Client: The target is an RNA polymerase sigma-70 region 4 domain-containing protein from Nitrospirota.

Target sequence: MAEKWYDDLPDDAFLTETDKAYEKAVSTIRDGLNKGLDFDSACAAIEAKNEEMRRHIIDDMLKVLIAEEHFTKNVTLAELAEKLKVSADRLESAKAEMLEDVKNSSIKAFYKSLKPGNA

Starting nanobody: EVQLVESGGGLVQPGGSLRLSCAASGFIWGIVRMSWVRQAPGKGLEWVSYIFGFSGYINYADSVKGRFTISRDNSKNTLYLQMNSLRAEDTASYYCARRDISPPSSKVWGQGTLVTVSS

The two are predicted to dock like this:
């Protein structure tokens, strides 16, 4: 197989300060959850440049957790709501948004795009 | 496997417009950063624009703000770059790139599409 032309680029090629801030915020939320914080408490520790960025990061992270736990590991939304201390309604709304975003794509391909760490 | 194929490049006069497409295969949606990066003849790579996550957080390089618009169509698994008010300095090969926000990170770049802005 031929080597890809981009293989020699650093893994962090073209990370902007905004990219680095986003990745740091995601790591902060994950660290808080691993220490047993509820979702809102884990999110309270993040640093964001403005409320718009903060809102985007929090929304994305909730959806990442639904993808990882609910779609990939078959945790129910009720179980996830209890684990994160968020309302089931909030998780149902986020799930509905995720599914609306992919409604014209096959569920199989959507599932593959969520590739968990041991999928 | 994820593959990215750019199209829509060509020759255009200064002040003109062009729309680039990046067709993605092998994935639908996840937490990803999709970006446009360009390389002018004999120059290094320069990032142009990106769009993040389910929320679609967007940023642009100062050199293209107000002239270029990034977008994506999740139902077609396609990233777009609308380029207006083109200038000679926009002449470059344009690449789309994908980077996962959450570990394990992967990087995938297309092979590029050439845009030439000339009288």
């Amino acid at each position: 197989m031929a080597e890809k032309w981009y293989d020699d680029l650093p893994d962090d090629a073209f990370l902007t300060e905004t990219d680095k801030a986003y990745e740091k915020a995601v790591s902060t939320i994950r660290d808080g959850l691993n220490k047993g914080l509820d979702f809102d408490s884990a999110c309270a520790a993040i640093e964001a440049k403005n409320e718009e960025m903060r809102r985007h990061i929090i929304d994305d992270m909730l959806k990442v957790l639904i993808a990882e736990e609910h779609f990939t590991k078959n945790v129910t939304l009720a179980e996830l709501a209890e684990k994160l201390k968020v309302s089931a309604d909030r998780l149902e709304s986020a799930k509905a948004e995720m599914l609306e975003d992919v409604k014209n794509s096959s569920i199989k391909a959507f599932y593959k795009s969520l590739k968990p760490g041991n999928a | 496997e994820v593959q990215l194929v750019e199209s829509g490049g060509g020759l255009v006069q200064p002040g003109g417009s062009l729309r680039l497409s990046c067709a993605a295969s092998g994935f639908i949606w996840g937490i990803v950063r999709m970006s446009w990066v360009r390389q002018a003849p004999g120059k290094g790579l320069e990032w142009v624009s990106y769009i993040f996550g389910f929320s679609g957080y967007i940023n642009y390089a100062d050199s293209v703000k107000g002239r270029f618009t990034i977008s994506r169509d999740n139902s077609k698994n396609t990233l777009y770059l609308q380029m207006n008010s083109l200038r000679a300095e926009d002449t470059a090969s344009y690449y789309c790139a994908r980077r996962d926000i959450s570990p394990p990170s992967s990087k995938v770049w297309g092979q590029g599409t050439l845009v030439t802005v000339s009288s």

Consultant: Every structure and binding effect we discuss is a computed prediction, not a measurement.

Client: Numbering sequentially along each chain, would F27I/Y57R compromise the binder's hold on the target?

Consultant: Unlikely; the predicted hold stays about the same, so the starting design remains the incumbent. In the binder's CDR2, Tyr57 rests against target Met53 and His56, whereas arginine meets Tyr22 and forms a salt bridge with Asp60. Binder Ile27 picks up target Ser113, but binder Ser55 loses hydrogen bonds, so gains and losses may cancel.

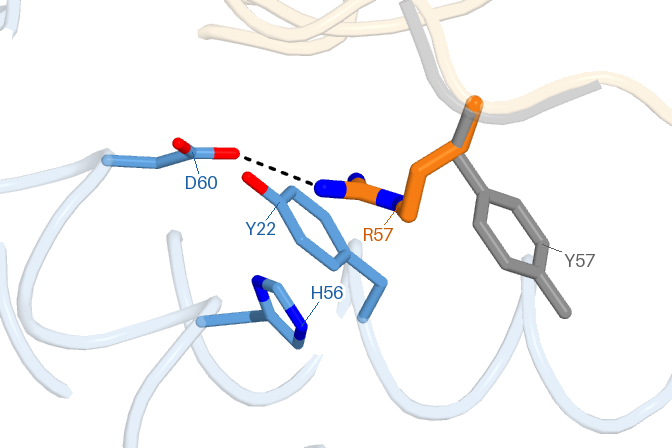
Y57R near target Tyr22, His56 and Asp60, the old binder overlaid on the new pose, with the old side chain gray, the new orange and target residues blue. Only one of the repeated predictions is pictured each time, with dashes for its possible hydrogen bonds; the text follows the consensus of the predictions, so the two can differ.

Client: Does G53S/Y57V reduce how well the binder holds on?

Consultant: Yes, the predicted hold is reduced. Binder Gly53 grazes target Asp60 and may leave little room for a side chain, while valine has less reach than tyrosine toward target Met53 and His56. The mutant cannot be placed reliably, so both explanations are tentative.

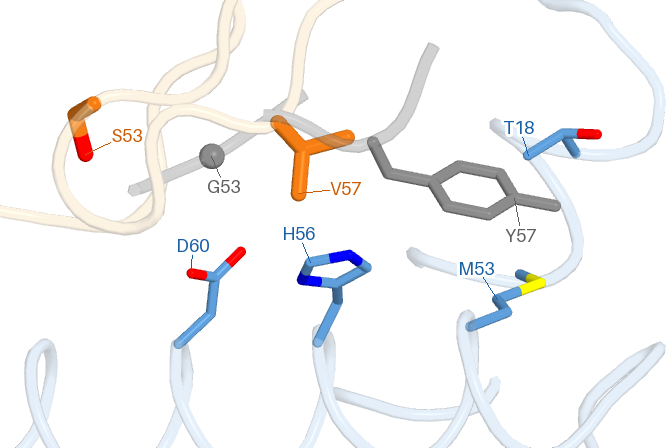
G53S/Y57V with target Thr18, Met53, His56 and Asp60.

Client: How does R33K/I101Y compare with the incumbent in affinity?

Consultant: It matches closely in predicted affinity. Lysine keeps binder Arg33's salt bridge to target Asp19, though not its hydrogen bond to the Phe14 backbone. In CDR3, position 101 trades packing against target Tyr22 for Glu23. Keeping the charge pair may cushion the change.

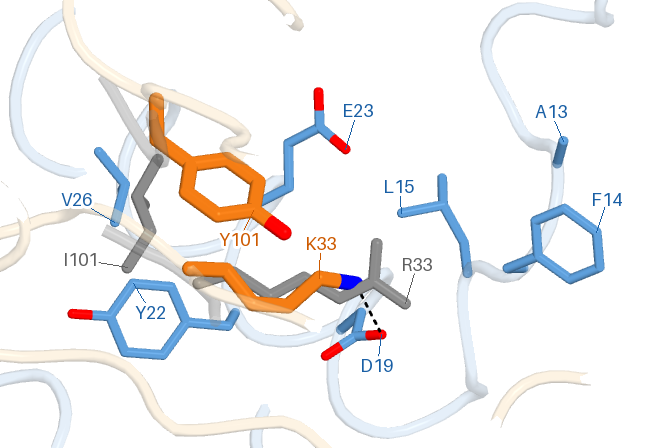
R33K/I101Y with target Phe14, Asp19, Tyr22 and Glu23.

Client: Does I31V/F52Y/R99S strengthen or weaken the complex?

Consultant: Neither, as modelled. Binder Val31 still meets target Val64, and Tyr52's hydroxyl adds a hydrogen bond to target Asp19. Serine gives up binder Arg99's contacts with target Asp11 and Leu15 and its salt bridge to Glu23, which may offset that gain.

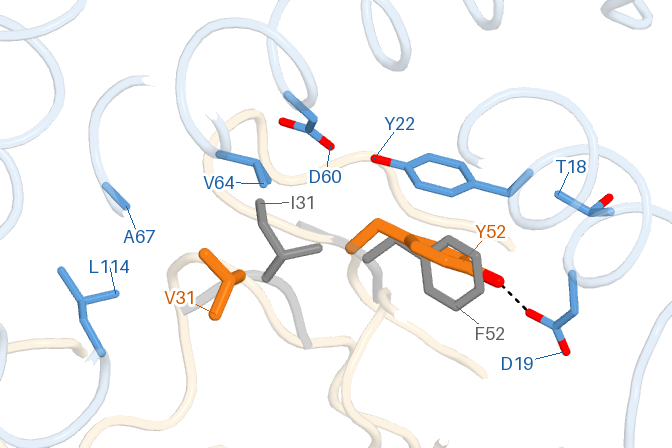
I31V/F52Y with target Asp19, Tyr22 and Val64.

Client: Would I28Q/R33H/N59H loosen the hold?

Consultant: Probably not; it is computed to stay much the same. Binder His33 lies against target Tyr22 in place of arginine's bonds to Phe14 and Asp19, suggesting those bonds are dispensable. Before and after, binder position 28 has no lasting contact and 59 only skims target Thr18.

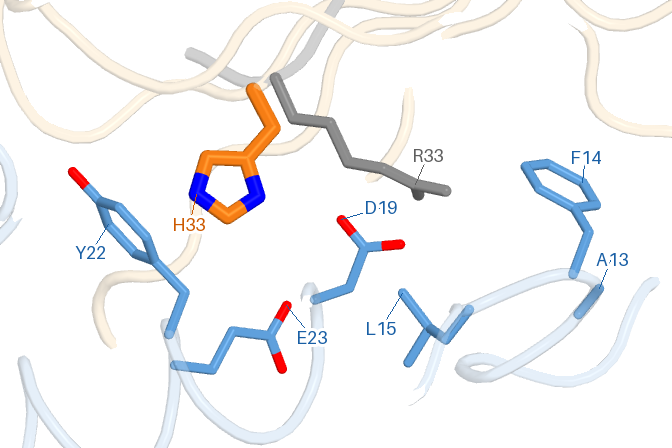
R33H with target Phe14, Asp19 and Tyr22.

Client: Does F52V/Y57H reduce the binder's grip?

Consultant: No, the predicted grip is essentially unaffected. Binder Val52 still reaches target Tyr22, and His57 keeps target His56 while letting go of Met53. These smaller side chains apparently preserve enough packing.

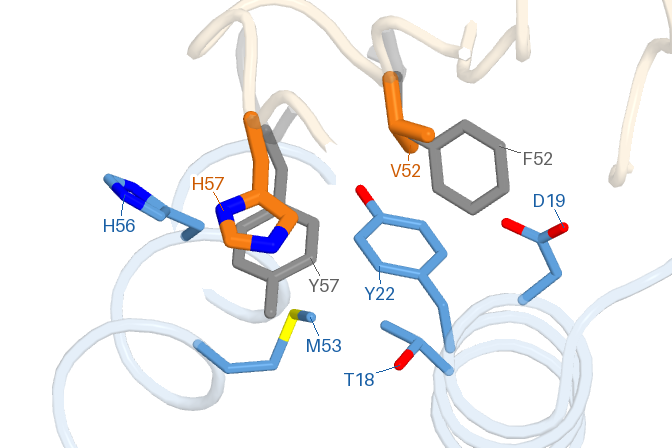
F52V/Y57H with target Tyr22, Met53 and His56.

Client: How does S102T/S105G measure up to the incumbent?

Consultant: It outperforms it in predicted affinity, and both replacements carry forward. In the binder's CDR3, threonine keeps Ser102's hydrogen bond to target Arg30, and position 105 has no steady partner either way. The contacts don't explain the gain; a change in the loop's preferred shape is one possibility.

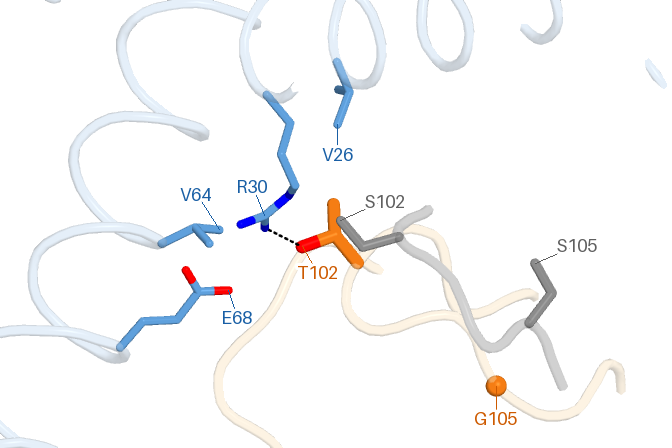
S102T/S105G with target Val26, Arg30, Val64 and Glu68.

Client: Does G56S/Y57Q strengthen or weaken the complex?

Consultant: It is predicted to weaken it, leaving no dependable binding arrangement. In the incumbent, Gly56 brushes target His56, and Tyr57 spreads over target Thr18, Glu52, Met53 and His56. Glutamine may cover that patch poorly, or serine may strain a turn that suits glycine.

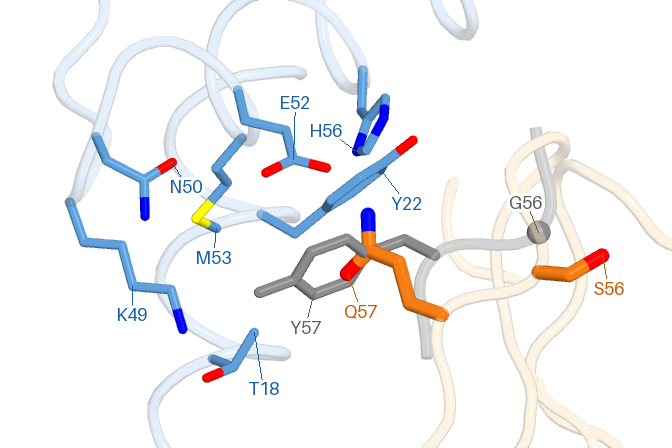
G56S/Y57Q with target Thr18, Glu52, Met53 and His56.

Client: Would F52K/F54N compromise the hold?

Consultant: Yes, severely, by prediction. Binder Phe52 sits against target Asp19 and Tyr22, and Phe54 against target Lys63 and Val64. The mutant's placement is uncertain, but exchanging both rings for polar side chains plausibly removes much of CDR2's hydrophobic packing.

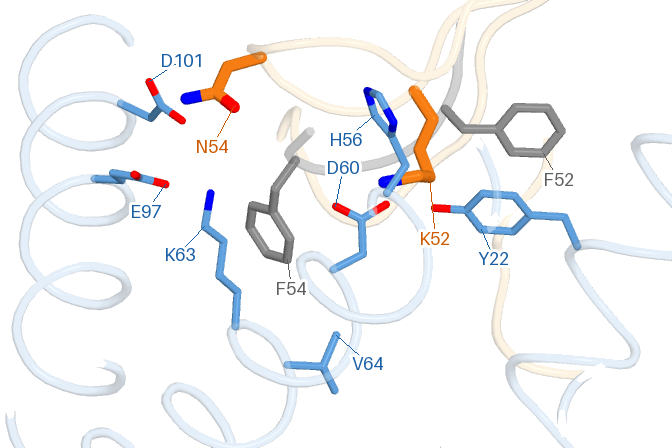
F52K/F54N overlaid on the earlier design's pose, with target Tyr22, Asp60, Lys63 and Val64.

Client: Does W29I/I31S reduce how well the binder holds on?

Consultant: Yes, the computed hold drops sharply, and no clear pose emerges. In the binder's CDR1, Trp29 covers target Ala67, Phe71, Met98 and Val102, while Ile31 nestles among target Tyr22, Val26, Asp60, Met61 and Val64. Shrinking both may uncover this largely nonpolar surface, though their effects cannot be separated here.

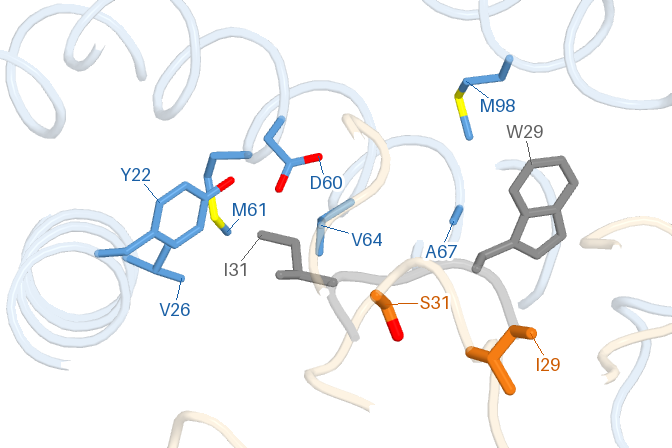
W29I/I31S with target Tyr22, Val26, Val64, Ala67 and Met98.

Client: Where does R33Y/G53P/S55D stand against the incumbent?

Consultant: It falls far short in predicted affinity, with no trustworthy placement. Binder Ser55 hydrogen-bonds to target Asp60, so aspartate there would probably be repelled. Proline could also distort CDR2, and tyrosine cannot reproduce binder Arg33's salt bridge to target Asp19.

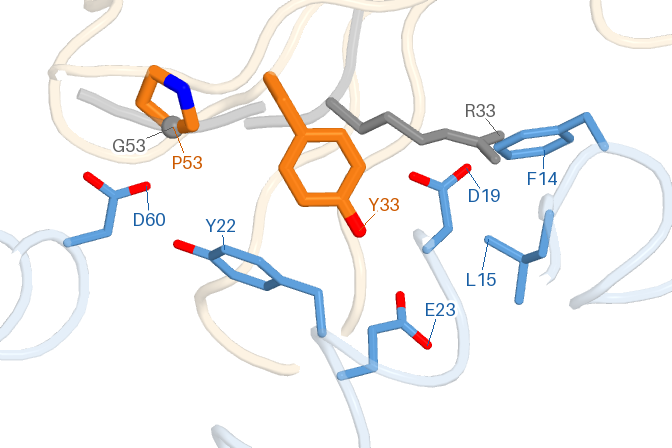
R33Y/G53P with target Phe14, Asp19 and Asp60.

Client: Does G30I/I31N/S55A make the complex stronger or weaker?

Consultant: Much weaker, as modelled, and its geometry is unresolved. Isoleucine adds bulk where binder Gly30 skims target Val64, asparagine brings an amide into Ile31's mostly nonpolar surroundings, and alanine lacks the hydroxyl that binder Ser55 offers target Asp60. Any of these could contribute.

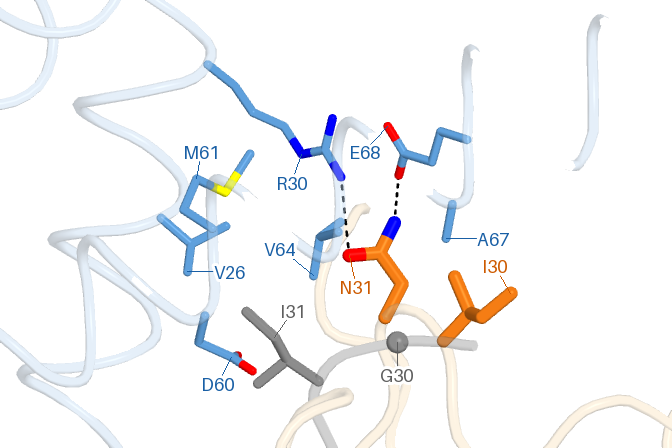
G30I/I31N with target Val26, Asp60, Met61 and Val64.

Client: Would W29I/F52Y undermine the hold?

Consultant: Yes, it is expected to, and the mutant finds no convincing pose. F52Y, beside target Asp19 and Tyr22, is tolerated in an earlier mutant, whereas W29I again accompanies a loss. That suggests isoleucine cannot match tryptophan's broad cover around target Ala67 and Met98, although W29I is not isolated.

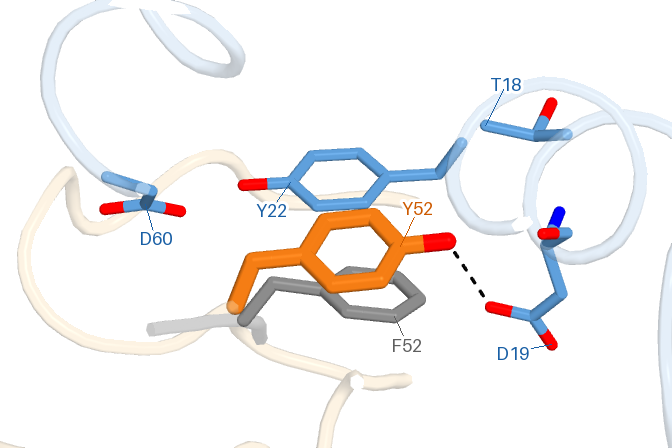
F52Y with target Thr18, Asp19, Tyr22 and Asp60.

Client: Does F54T/Y57N reduce the grip?

Consultant: Yes, the predicted grip is greatly reduced. The binder loses the ring lying against target Lys63 and Val64 along with the ring against Met53 and His56. The new contacts are uncertain, but short polar side chains probably cannot fill both spaces.

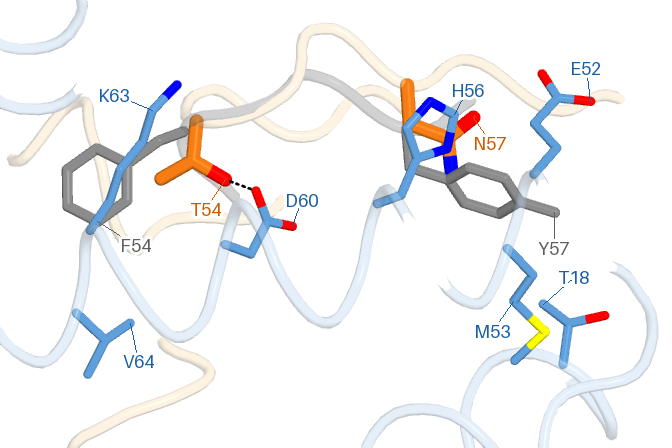
F54T/Y57N with target Met53, His56, Lys63 and Val64.

Client: How does G56F/R99K compare in affinity?

Consultant: It is computed to fall well below the incumbent, with no settled pose. Lysine may not reproduce binder Arg99's bonds to target Asp11 and Glu23, but even serine is tolerated there in another mutant. The likelier cause is a bulky ring replacing binder Gly56, close to target His56.

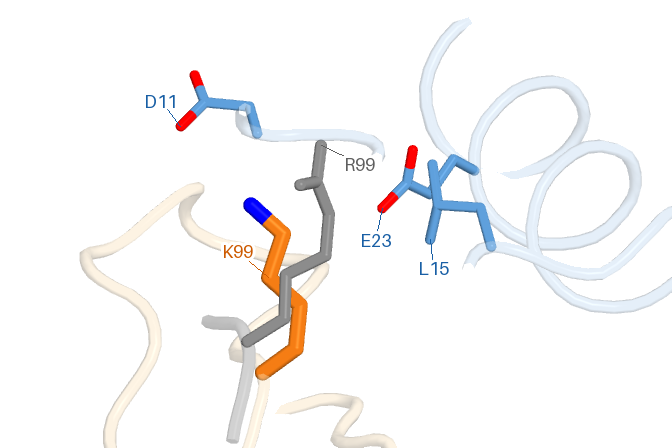
R99K with target Asp11, Leu15 and Glu23.

Client: Does F52Y/D100S strengthen or weaken the complex?

Consultant: It strengthens the modelled complex and becomes the incumbent. Binder Tyr52 keeps phenylalanine's packing against target Asp19 and Tyr22, reaches Thr18, and hydrogen-bonds to Thr16 and Asp19. Binder Arg99 also gains a salt bridge to Asp19, though some contacts elsewhere lapse. Position 100 has no stable contact before or after, yet removing its negative charge near an acidic surface could help, so neither replacement gets sole credit.

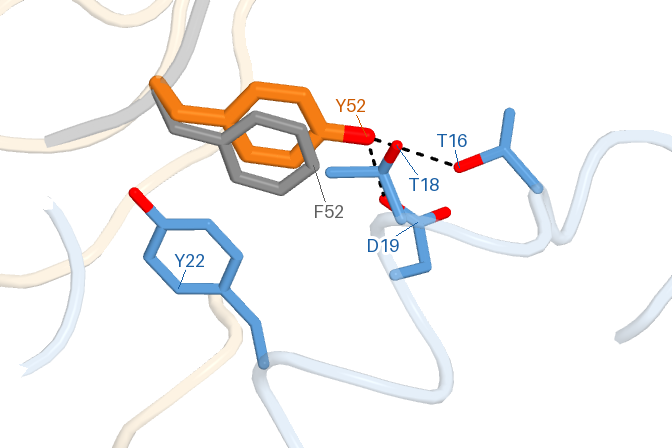
F52Y with target Thr16, Thr18, Asp19 and Tyr22.

Client: Would Y52D/F54L/G56R compromise the hold?

Consultant: Yes, the predicted loss is large, and the binder's position becomes unclear. Aspartate replaces Tyr52's ring and hydroxyl with a charge likely to repel target Asp19. Leucine may fit less well than Phe54 against target Lys63, Val64 and Met98, and arginine may crowd the binder's turn at 56.

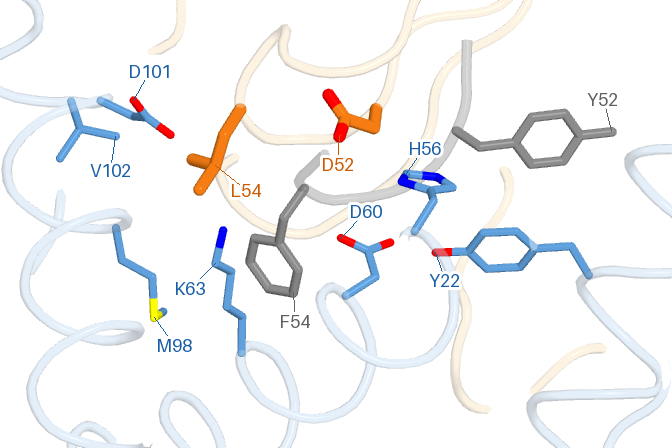
Y52D/F54L with target Tyr22, Asp60, Lys63 and Met98.

Client: Does I31S/S106P/K107Y reduce how well the binder holds on?

Consultant: No, the predicted hold becomes firmer, and this mutant is the new incumbent. Binder Lys107's salt bridge to target Asp11 and bonds to the Tyr6 and Leu9 backbone give way to a tyrosine that lies against Asp11 and hydrogen-bonds to it. The pose shifts, and binder Arg33 switches from target Asp19 to Glu23. Ser31 keeps only target Val64 from isoleucine's partners. Pro106, like the serine before it, has no steady contact but may stiffen CDR3. Which replacement drives the gain is unclear.

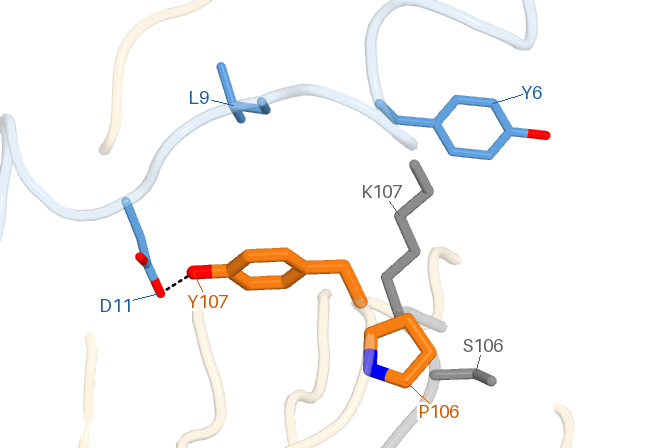
S106P/K107Y with target Tyr6, Leu9 and Asp11, the old binder overlaid on the new pose.

Client: How does G30S/V32F compare with the incumbent?

Consultant: It falls far short in predicted affinity. Binder position 30 goes from grazing target Val64 to grazing Leu114, and position 32 has no lasting contact either way. The pose shifts: despite some new packing, binder Ser31 leaves target Val64, and binder Tyr50 loses its hydrogen bond to target Asp19. The added bulk may reshape CDR1.

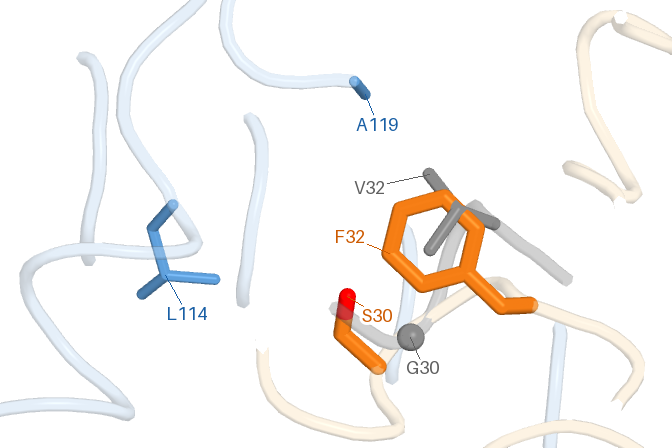
G30S/V32F with target Leu114 and Ala119.

Client: Which design comes out best overall?

Consultant: The one carrying I31S/F52Y/D100S/S102T/S105G/S106P/K107Y. It is predicted to bind far better than the start, with moderate confidence in its interface.

Its sequence: EVQLVESGGGLVQPGGSLRLSCAASGFIWGSVRMSWVRQAPGKGLEWVSYIYGFSGYINYADSVKGRFTISRDNSKNTLYLQMNSLRAEDTASYYCARRSITPPGPYVWGQGTLVTVSS

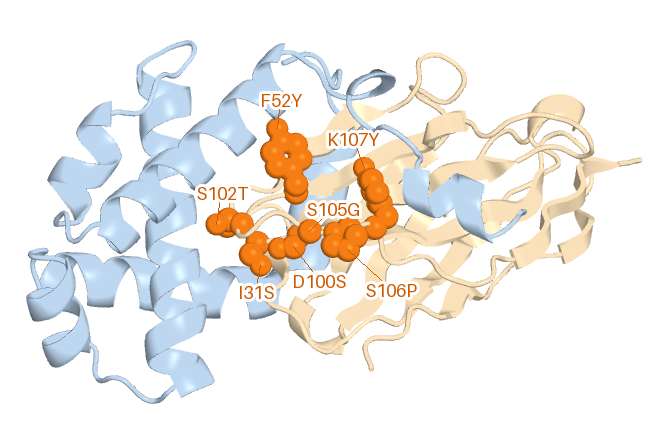
The whole final complex, target pale blue and binder pale orange, with side chains that differ from the start as orange spheres.

Client: What does this target want from a binder?

Consultant: The predictions favor an aromatic CDR2 with well-placed hydroxyls. Binder Tyr50 and Tyr52 hydrogen-bond to target Asp19, Phe54 covers target Lys63, Val64 and Met98, and Ser55 bonds to target Asp60. Binder Tyr57 meets target His56, although mutants with histidine or arginine there hold level.

They also favor positive or hydrogen-bonding partners for target Asp11 and Glu23: binder Arg33 and Arg99, both somewhat replaceable, pair with these, and Tyr107 bonds to Asp11. A small hydroxyl side chain at binder 102 suits target Arg30. The framework's hydrophobic Leu45, Trp47 and Trp109 cover target Trp5, Tyr6, Leu9 and Phe14.

Because the replacements come in groups, the cautions are inferences. The predictions favor keeping binder Gly30, Gly53 and Gly56, and probably Trp29, though it is not among the final contacts. They disfavor bulk at binder 32, acidic side chains facing target Asp19 or Asp60, and trading several CDR2 rings for polar side chains at once.